# Shaping a minibinder against an archaeal Roadblock/LAMTOR2 protein

The target is a Roadblock/LAMTOR2 domain-containing protein from a Nitrososphaeria archaeon: MPEESLMELCRRLVASSRESLESAMVVTEDGVILAHNPVDRVNEDAAAVGAAVVAGLKYISEHYGLGKVSRFDVDLVSGGARRKLVMKPMEGGKILILITSQRPNLGLIDLLLEQVR

The starting binder has 77 residues: SEEVEEIEKEIEEKEEVLEILDKLERILKKLLKRREKEKDGEENEAIIELIKEVLDFLDDVKEITEKSIEELEEALS

Predicted starting complex, target first:
Amino acid sequence: MPEESLMELCRRLVASSRESLESAMVVTEDGVILAHNPVDRVNEDAAAVGAAVVAGLKYISEHYGLGKVSRFDVDLVSGGARRKLVMKPMEGGKILILITSQRPNLGLIDLLLEQVR
Amino acid sequence: SEEVEEIEKEIEEKEEVLEILDKLERILKKLLKRREKEKDGEENEAIIELIKEVLDFLDDVKEITEKSIEELEEALS
Repeated sequence: MPEESLMELCRRLVASSRESLESAMVVTEDGVILAHNPVDRVNEDAAAVGAAVVAGLKYISEHYGLGKVSRFDVDLVSGGARRKLVMKPMEGGKILILITSQRPNLGLIDLLLEQVR
Repeated sequence: SEEVEEIEKEIEEKEEVLEILDKLERILKKLLKRREKEKDGEENEAIIELIKEVLDFLDDVKEITEKSIEELEEALS
């Protein structure tokens, strides 16, 4: 059985989000973008920020014995607009990074993320 | 001894973390320079501030990591 590619994963998450996600991407721990959706919208800033935050938090959590980093969310506020940057470590040293709409369905996003390994 | 080998492995792992953080800092600094040359806007300014905050965070993580390596090296001596 063929496995879902990273590009297919990003597309599925955005499509299944009912407009709660503007974009999804998968990056390596050192900031290389492996996949993204929409395919014509690459966010190099989000990729580098997400990789850096996850890398730093993983070390801090290990250093203090706090457990595994499961997910980290950042609220982004610009003028009257609010969005979330969601970062989730994946297997194999990959990081899923999501950028939400302004009024996302957080419960749906939580459900979609439970299926990501 | 096994204790010395475990300490040396831990130092090596922390040095690998520093290498990853250095690479990420270089990427973020390039992105920051590019963003600072672009025309203004509230979104651009917010992204610039976010990158600066993350760079400050990485500096703190690196300091903690470096101090941990120093402590481990002292344990070997």

The binder's two helices lie across a largely hydrophobic helical surface, running from target Ala48 to Tyr64. Beside it sit the target's acidic Asp30, Glu44 and Asp45 and a strand bearing Ser78. Below, residues belong to the binder unless assigned to the target.

All structures and outcomes here are computed rather than measured, so real binding may differ. Each trial modifies the incumbent, the best design so far, and its substitutions are kept only if they improve on it.

## 1. I27V, L50H, L58F

Ile27 in helix 1 grazes target Asp30 and Ala48, while Leu50 and Leu58 in helix 2 rest on target Val49 and Ala52, respectively. Relative to the incumbent, these substitutions greatly weaken the predicted association. No reliable pose emerges, but polar histidine and bulky phenylalanine may both fit poorly against small aliphatic residues.

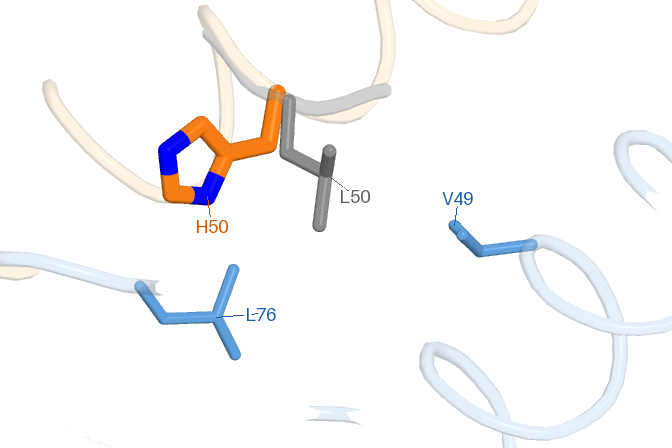
L50H, overlaid on the earlier pose near target Val49 and Leu76, with the old side chain gray, the new one orange and target residues blue. Each close-up shows one of several predicted models, with close polar atoms joined by dashes; the text goes by what most predictions agree on, which may be fewer bonds.

## 2. V17T, I27T, R35L

Val17 leans on target Tyr59, Ile27 skims the surface, and Arg35 forms a salt bridge with target Asp45. With these substitutions, the complex is expected to be far less stable. The binder cannot be placed confidently; losing both a hydrophobic contact and a polar partner may be responsible.

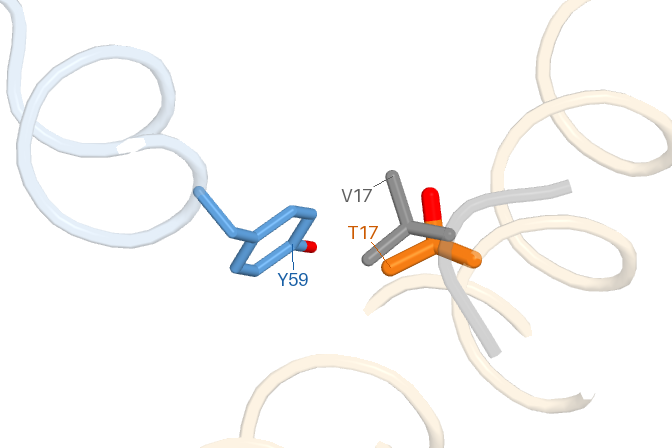
V17T beside target Tyr59.

## 3. I27K, K30R, E42A

Ile27 scarcely reaches target Asp30 and Ala48, Lys30 has no steady partner, and Glu42 brushes target Ser78 and Gly79. The substitutions make predicted binding stronger, and all three are carried forward.

Lys27 hydrogen-bonds to the backbone of target Asp30 and Gly31, Ala42 makes a backbone hydrogen bond with target Ser78, and Arg30 stays unengaged. An amine plausibly suits this acidic loop, though no substitution can be credited alone.

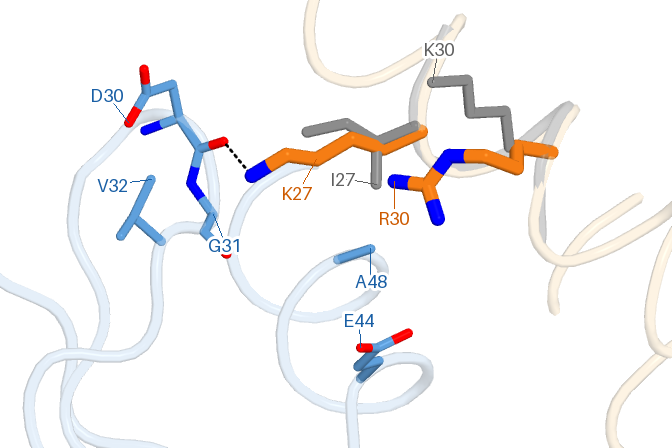
I27K and K30R with target Asp30, Gly31, Glu44 and Ala48.

## 4. A42L, V61T

Ala42 bonds to target Ser78, and Val61 nestles against target Gly56, Tyr59 and Ile60. Modelled binding deteriorates versus the incumbent. Leu42 keeps the backbone bond, but Thr61 retains only target Tyr59. Despite gains elsewhere, including a salt bridge from Glu43 to target Arg83, a hydroxyl probably suits this hydrophobic patch less well than a methyl.

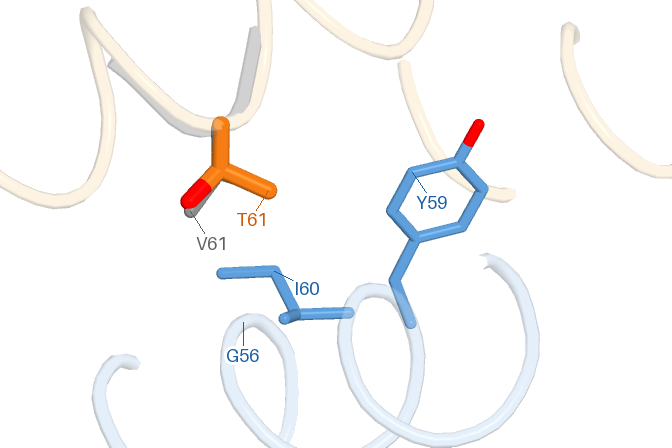
V61T with target Gly56, Tyr59 and Ile60.

## 5. R34E, I64F

Arg34 pairs with target Glu44, and Ile64 lies against target His63. The predicted association becomes much weaker than the incumbent's. Glu34 finds no steady partner, and Phe64 spreads across target Tyr59, His63 and Tyr64 while Val61 loses target Tyr59. Reversing a charge beside an acidic patch is a likely cost, and the ring may also crowd its neighbors.

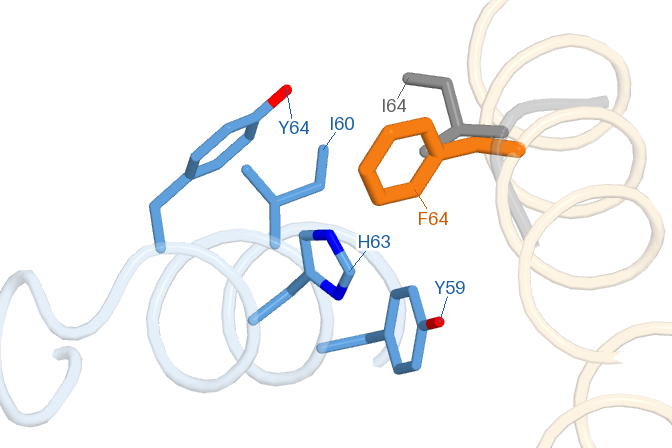
I64F among target Tyr59, Ile60, His63 and Tyr64.

## 6. I20G, L58D

Ile20 lightly touches target Glu29, and Leu58 covers target Ala52. If the binder takes both substitutions, the computed complex is far less stable, with no dependable pose. Burying aspartate against alanine is probably costly, and glycine may loosen helix 1.

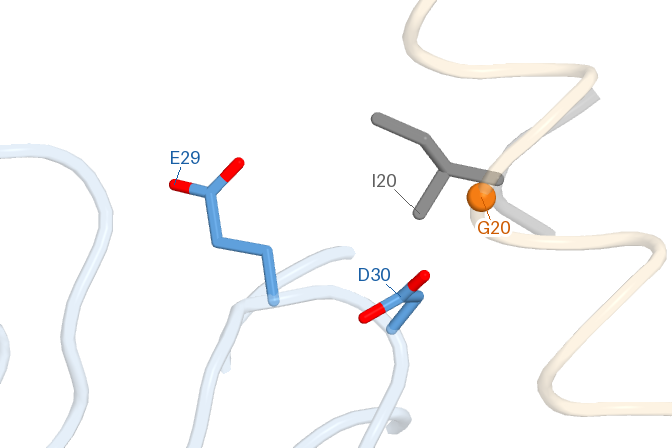
I20G near target Glu29 and Asp30.

## 7. R35M, I64Q

Arg35 pairs with target Asp45, and Ile64 meets target His63. The substitutions make predicted binding much weaker and leave the pose uncertain. Methionine cannot replace the salt bridge and glutamine offers less hydrophobic surface, so either could contribute.

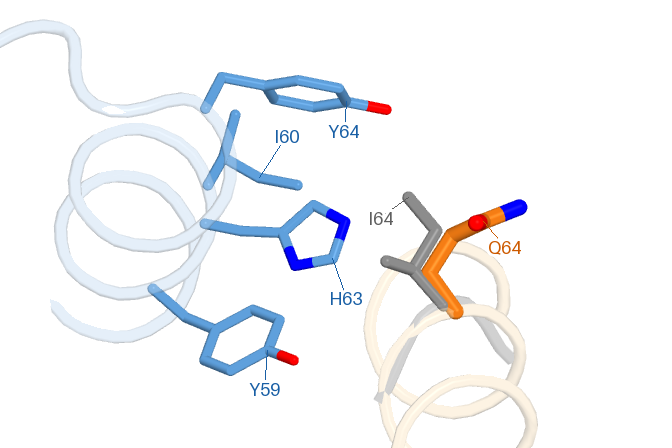
I64Q, overlaid on the earlier pose near target Tyr59, His63 and Tyr64.

## 8. R34Q, V54G

Arg34 bridges to target Glu44, while Val54 sits on target Val53 in the middle of the site. Modelled binding deteriorates sharply, and no trustworthy contacts can be read. Glutamine gives up the charge, and glycine probably leaves a cavity while making helix 2 more flexible.

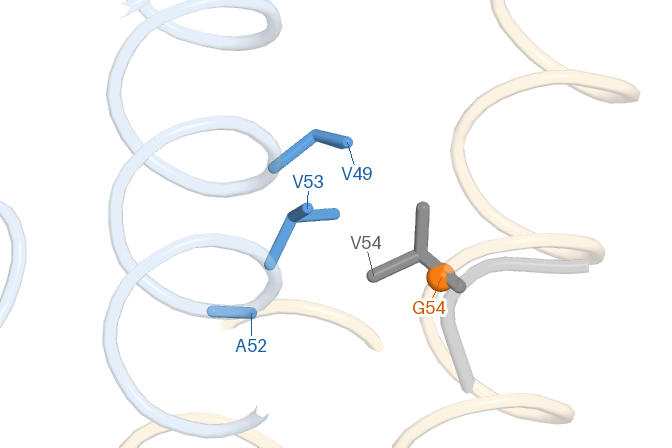
V54G with target Val49, Ala52 and Val53.

## 9. R30A, A42Y, I51V

Arg30 has no steady contact, Ala42 bonds to target Ser78, and Ile51 just reaches target Asp45 and Val49. Together, the substitutions greatly weaken the predicted association.

Tyr42 keeps the backbone bond and lies over target Ser78 and Gly79, while Ala30 and Val51 make little or no contact. Leu31 and Arg34 both switch from target Glu44 to Asp45. That suggests a shift in seating, but the contacts do not explain so large a loss.

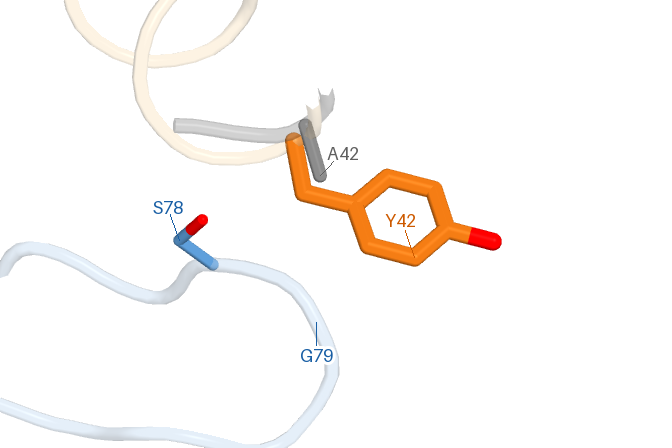
A42Y beside target Ser78 and Gly79.

## 10. R35A, A42G

Arg35 engages target Asp45, and Ala42 has its backbone bond with target Ser78. With both trimmed, the complex is expected to be less stable. Neither new residue holds a steady contact. Alanine has no polar side chain to offer the acid, and glycine may leave the backbone too mobile to keep its bond.

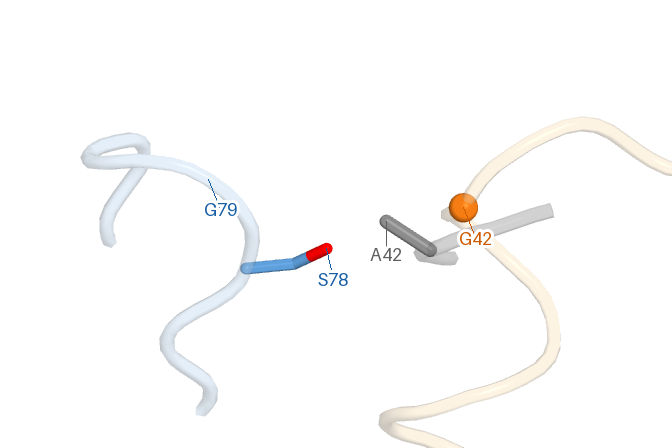
A42G beside target Ser78 and Gly79.

## 11. L24F, R35D, A46R

Leu24 fits against target Asp30, Ala51 and Ala52, Arg35 pairs with target Asp45, and Ala46 grazes target Val77 and Ser78. The substitutions make predicted binding weaker.

Phe24 adds target Ala55, and Arg46 lies along target Leu76 to Ser78. However, Asp35 puts a negative charge near target Asp45, and Lys23 and Lys27 lose their polar links to the target's Asp30 loop. These costs seem to outweigh the extra packing.

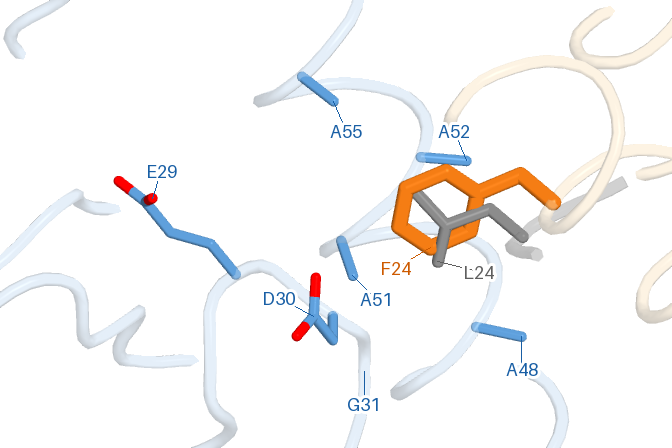
L24F with target Asp30, Ala51, Ala52 and Ala55.

## 12. K23N, K27T, F57K

Lys23 forms a salt bridge with target Asp30, Lys27 bonds to that loop's backbone, and Phe57 covers target Gly56 and Leu57. Modelled binding falls far below the incumbent's, with no settled pose. The variant probably releases the loop while pushing a charge onto hydrophobic surface.

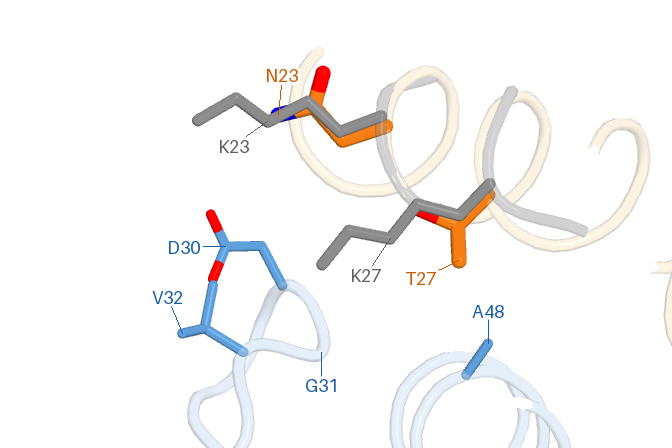
K27T and K23N, overlaid on the earlier pose near target Asp30, Gly31 and Ala48.

## 13. I20L, R35N

Ile20 makes only glancing contact with target Glu29, and Arg35 bridges to target Asp45. Relative to the incumbent, the pair strengthens the predicted association, and both substitutions are kept.

Leu20 now rests on target Asp30, and Asn35 hydrogen-bonds to target Asp45. Position 35 apparently can do without a positive charge if it still donates a hydrogen bond, although the gain could come from either change.

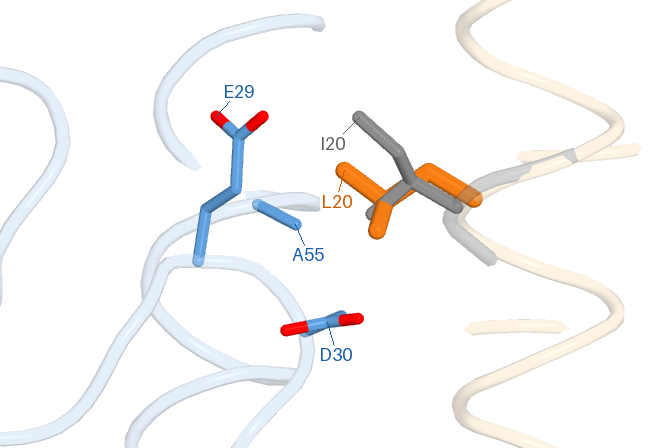
I20L with target Glu29, Asp30 and Ala55.

## 14. L24M, V54W

Leu24 contacts target Asp30, Ala51 and Ala52, and Val54 contacts target Val53. With these substitutions, the computed complex is far less stable, and its geometry is unresolved. Tryptophan may be too large for the closely packed center, though methionine could share the blame.

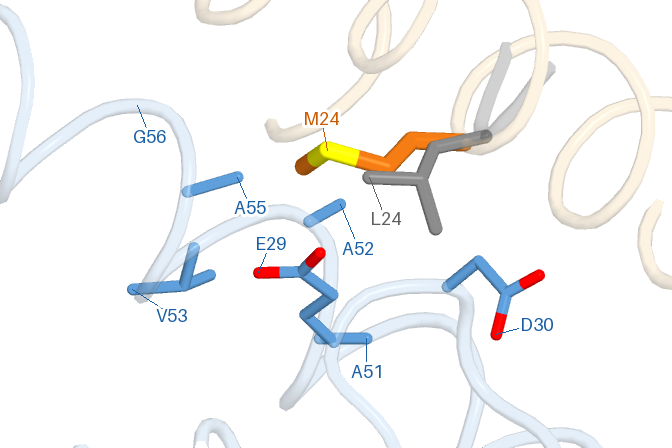
L24M, overlaid on the earlier pose near target Asp30, Ala51 and Ala52.

## 15. V17A, L31F

Val17 touches target Tyr59, and Leu31 lies against target Glu44. The substitutions make predicted binding weaker. Phe31 reaches target Glu44, Asp45 and Ala48, and Leu21 picks up target Ala55, but Ala17 loses its contact. Uncovering the tyrosine may cost more than a ring gains among acidic residues.

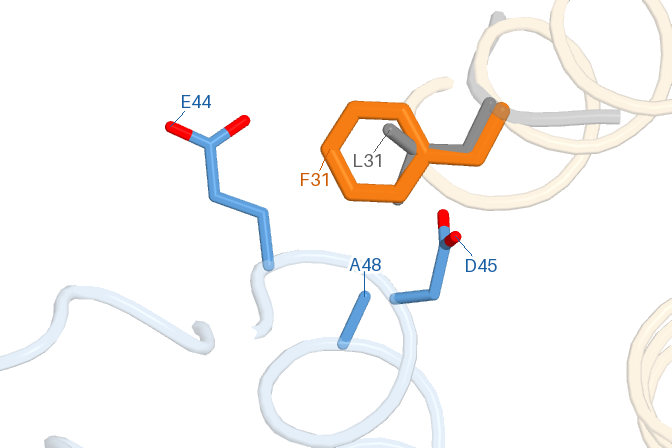
L31F with target Glu44, Asp45 and Ala48.

## 16. K27E, I64H

Lys27 bonds to the backbone of target Asp30 and rests on target Ala48, while Ile64 meets target His63. Modelled binding deteriorates versus the incumbent.

Glu27 merely brushes target Ala48. His64 contacts target Tyr59, His63 and Tyr64, hydrogen-bonding to the last, and Arg30 gains a salt bridge with target Glu44. These additions may not repay swapping a donor for a negative charge beside the acidic loop.

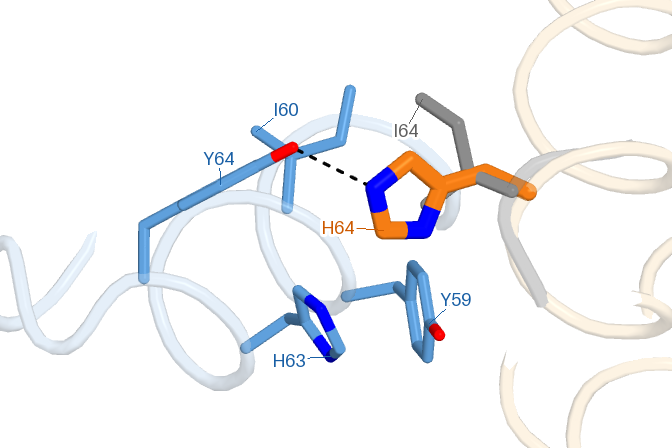
I64H among target Tyr59, Ile60, His63 and Tyr64.

## 17. E12K, T65A

Glu12 in helix 1 has no steady target contact, and Thr65 in helix 2 leans on target Tyr59. The substitutions strengthen the predicted association, and both join the incumbent.

Lys12 remains unengaged, Ala65 keeps the tyrosine contact, and Leu21 settles onto target Ala55. The contacts explain little here, although alanine favors helices and a less negative binder may suit the site's acidic rim.

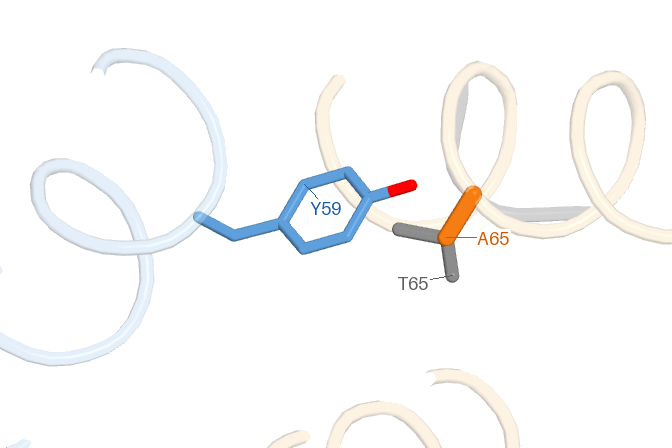
T65A beside target Tyr59.

## What this target wants from a binder

The best design carries E12K, I20L, I27K, K30R, R35N, E42A and T65A, and is predicted to bind far better than the start: SEEVEEIEKEIKEKEEVLELLDKLERKLKRLLKRNEKEKDGAENEAIIELIKEVLDFLDDVKEIAEKSIEELEEALS

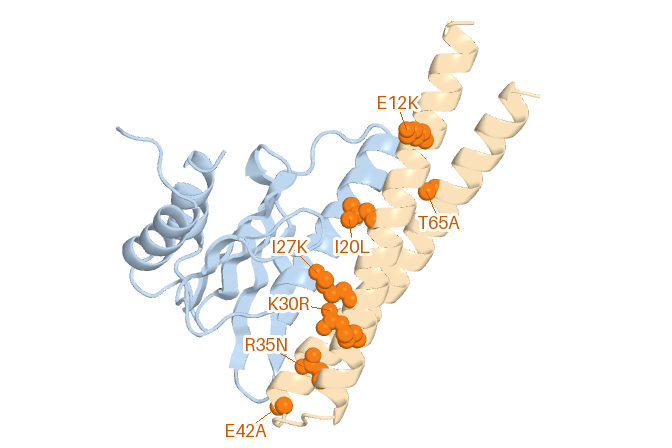
The final complex, with the target pale blue, the binder pale orange and side chains that differ from the start as orange spheres.

Because substitutions always come in groups, preferences at single positions are inferences. The predictions favor a snug hydrophobic center, with Leu24, Leu28, Leu50, Val54, Phe57, Leu58 and Val61 covering the target helix from Ala48 to Ile60. Val17 and Ala65 rest against target Tyr59, which also hydrogen-bonds to Lys14, and aliphatic Ile64 meets target His63.

At the acidic rim, they favor positive charges and hydrogen-bond donors: Lys23 and Lys27 at the target's Asp30 loop, supported by Leu20, and Arg34 and Asn35 at target Glu44 and Asp45. Alanine at position 42 suffices for the backbone bond with target Ser78.

The predictions disfavor polar or charged residues in the center, glycine in the helices, acids at binder positions 27, 34 and 35, and nonpolar side chains at 35. They also discourage adding bulk just to gain contacts, since every variant that introduces an aromatic ring fares worse, even when that ring touches more of the target.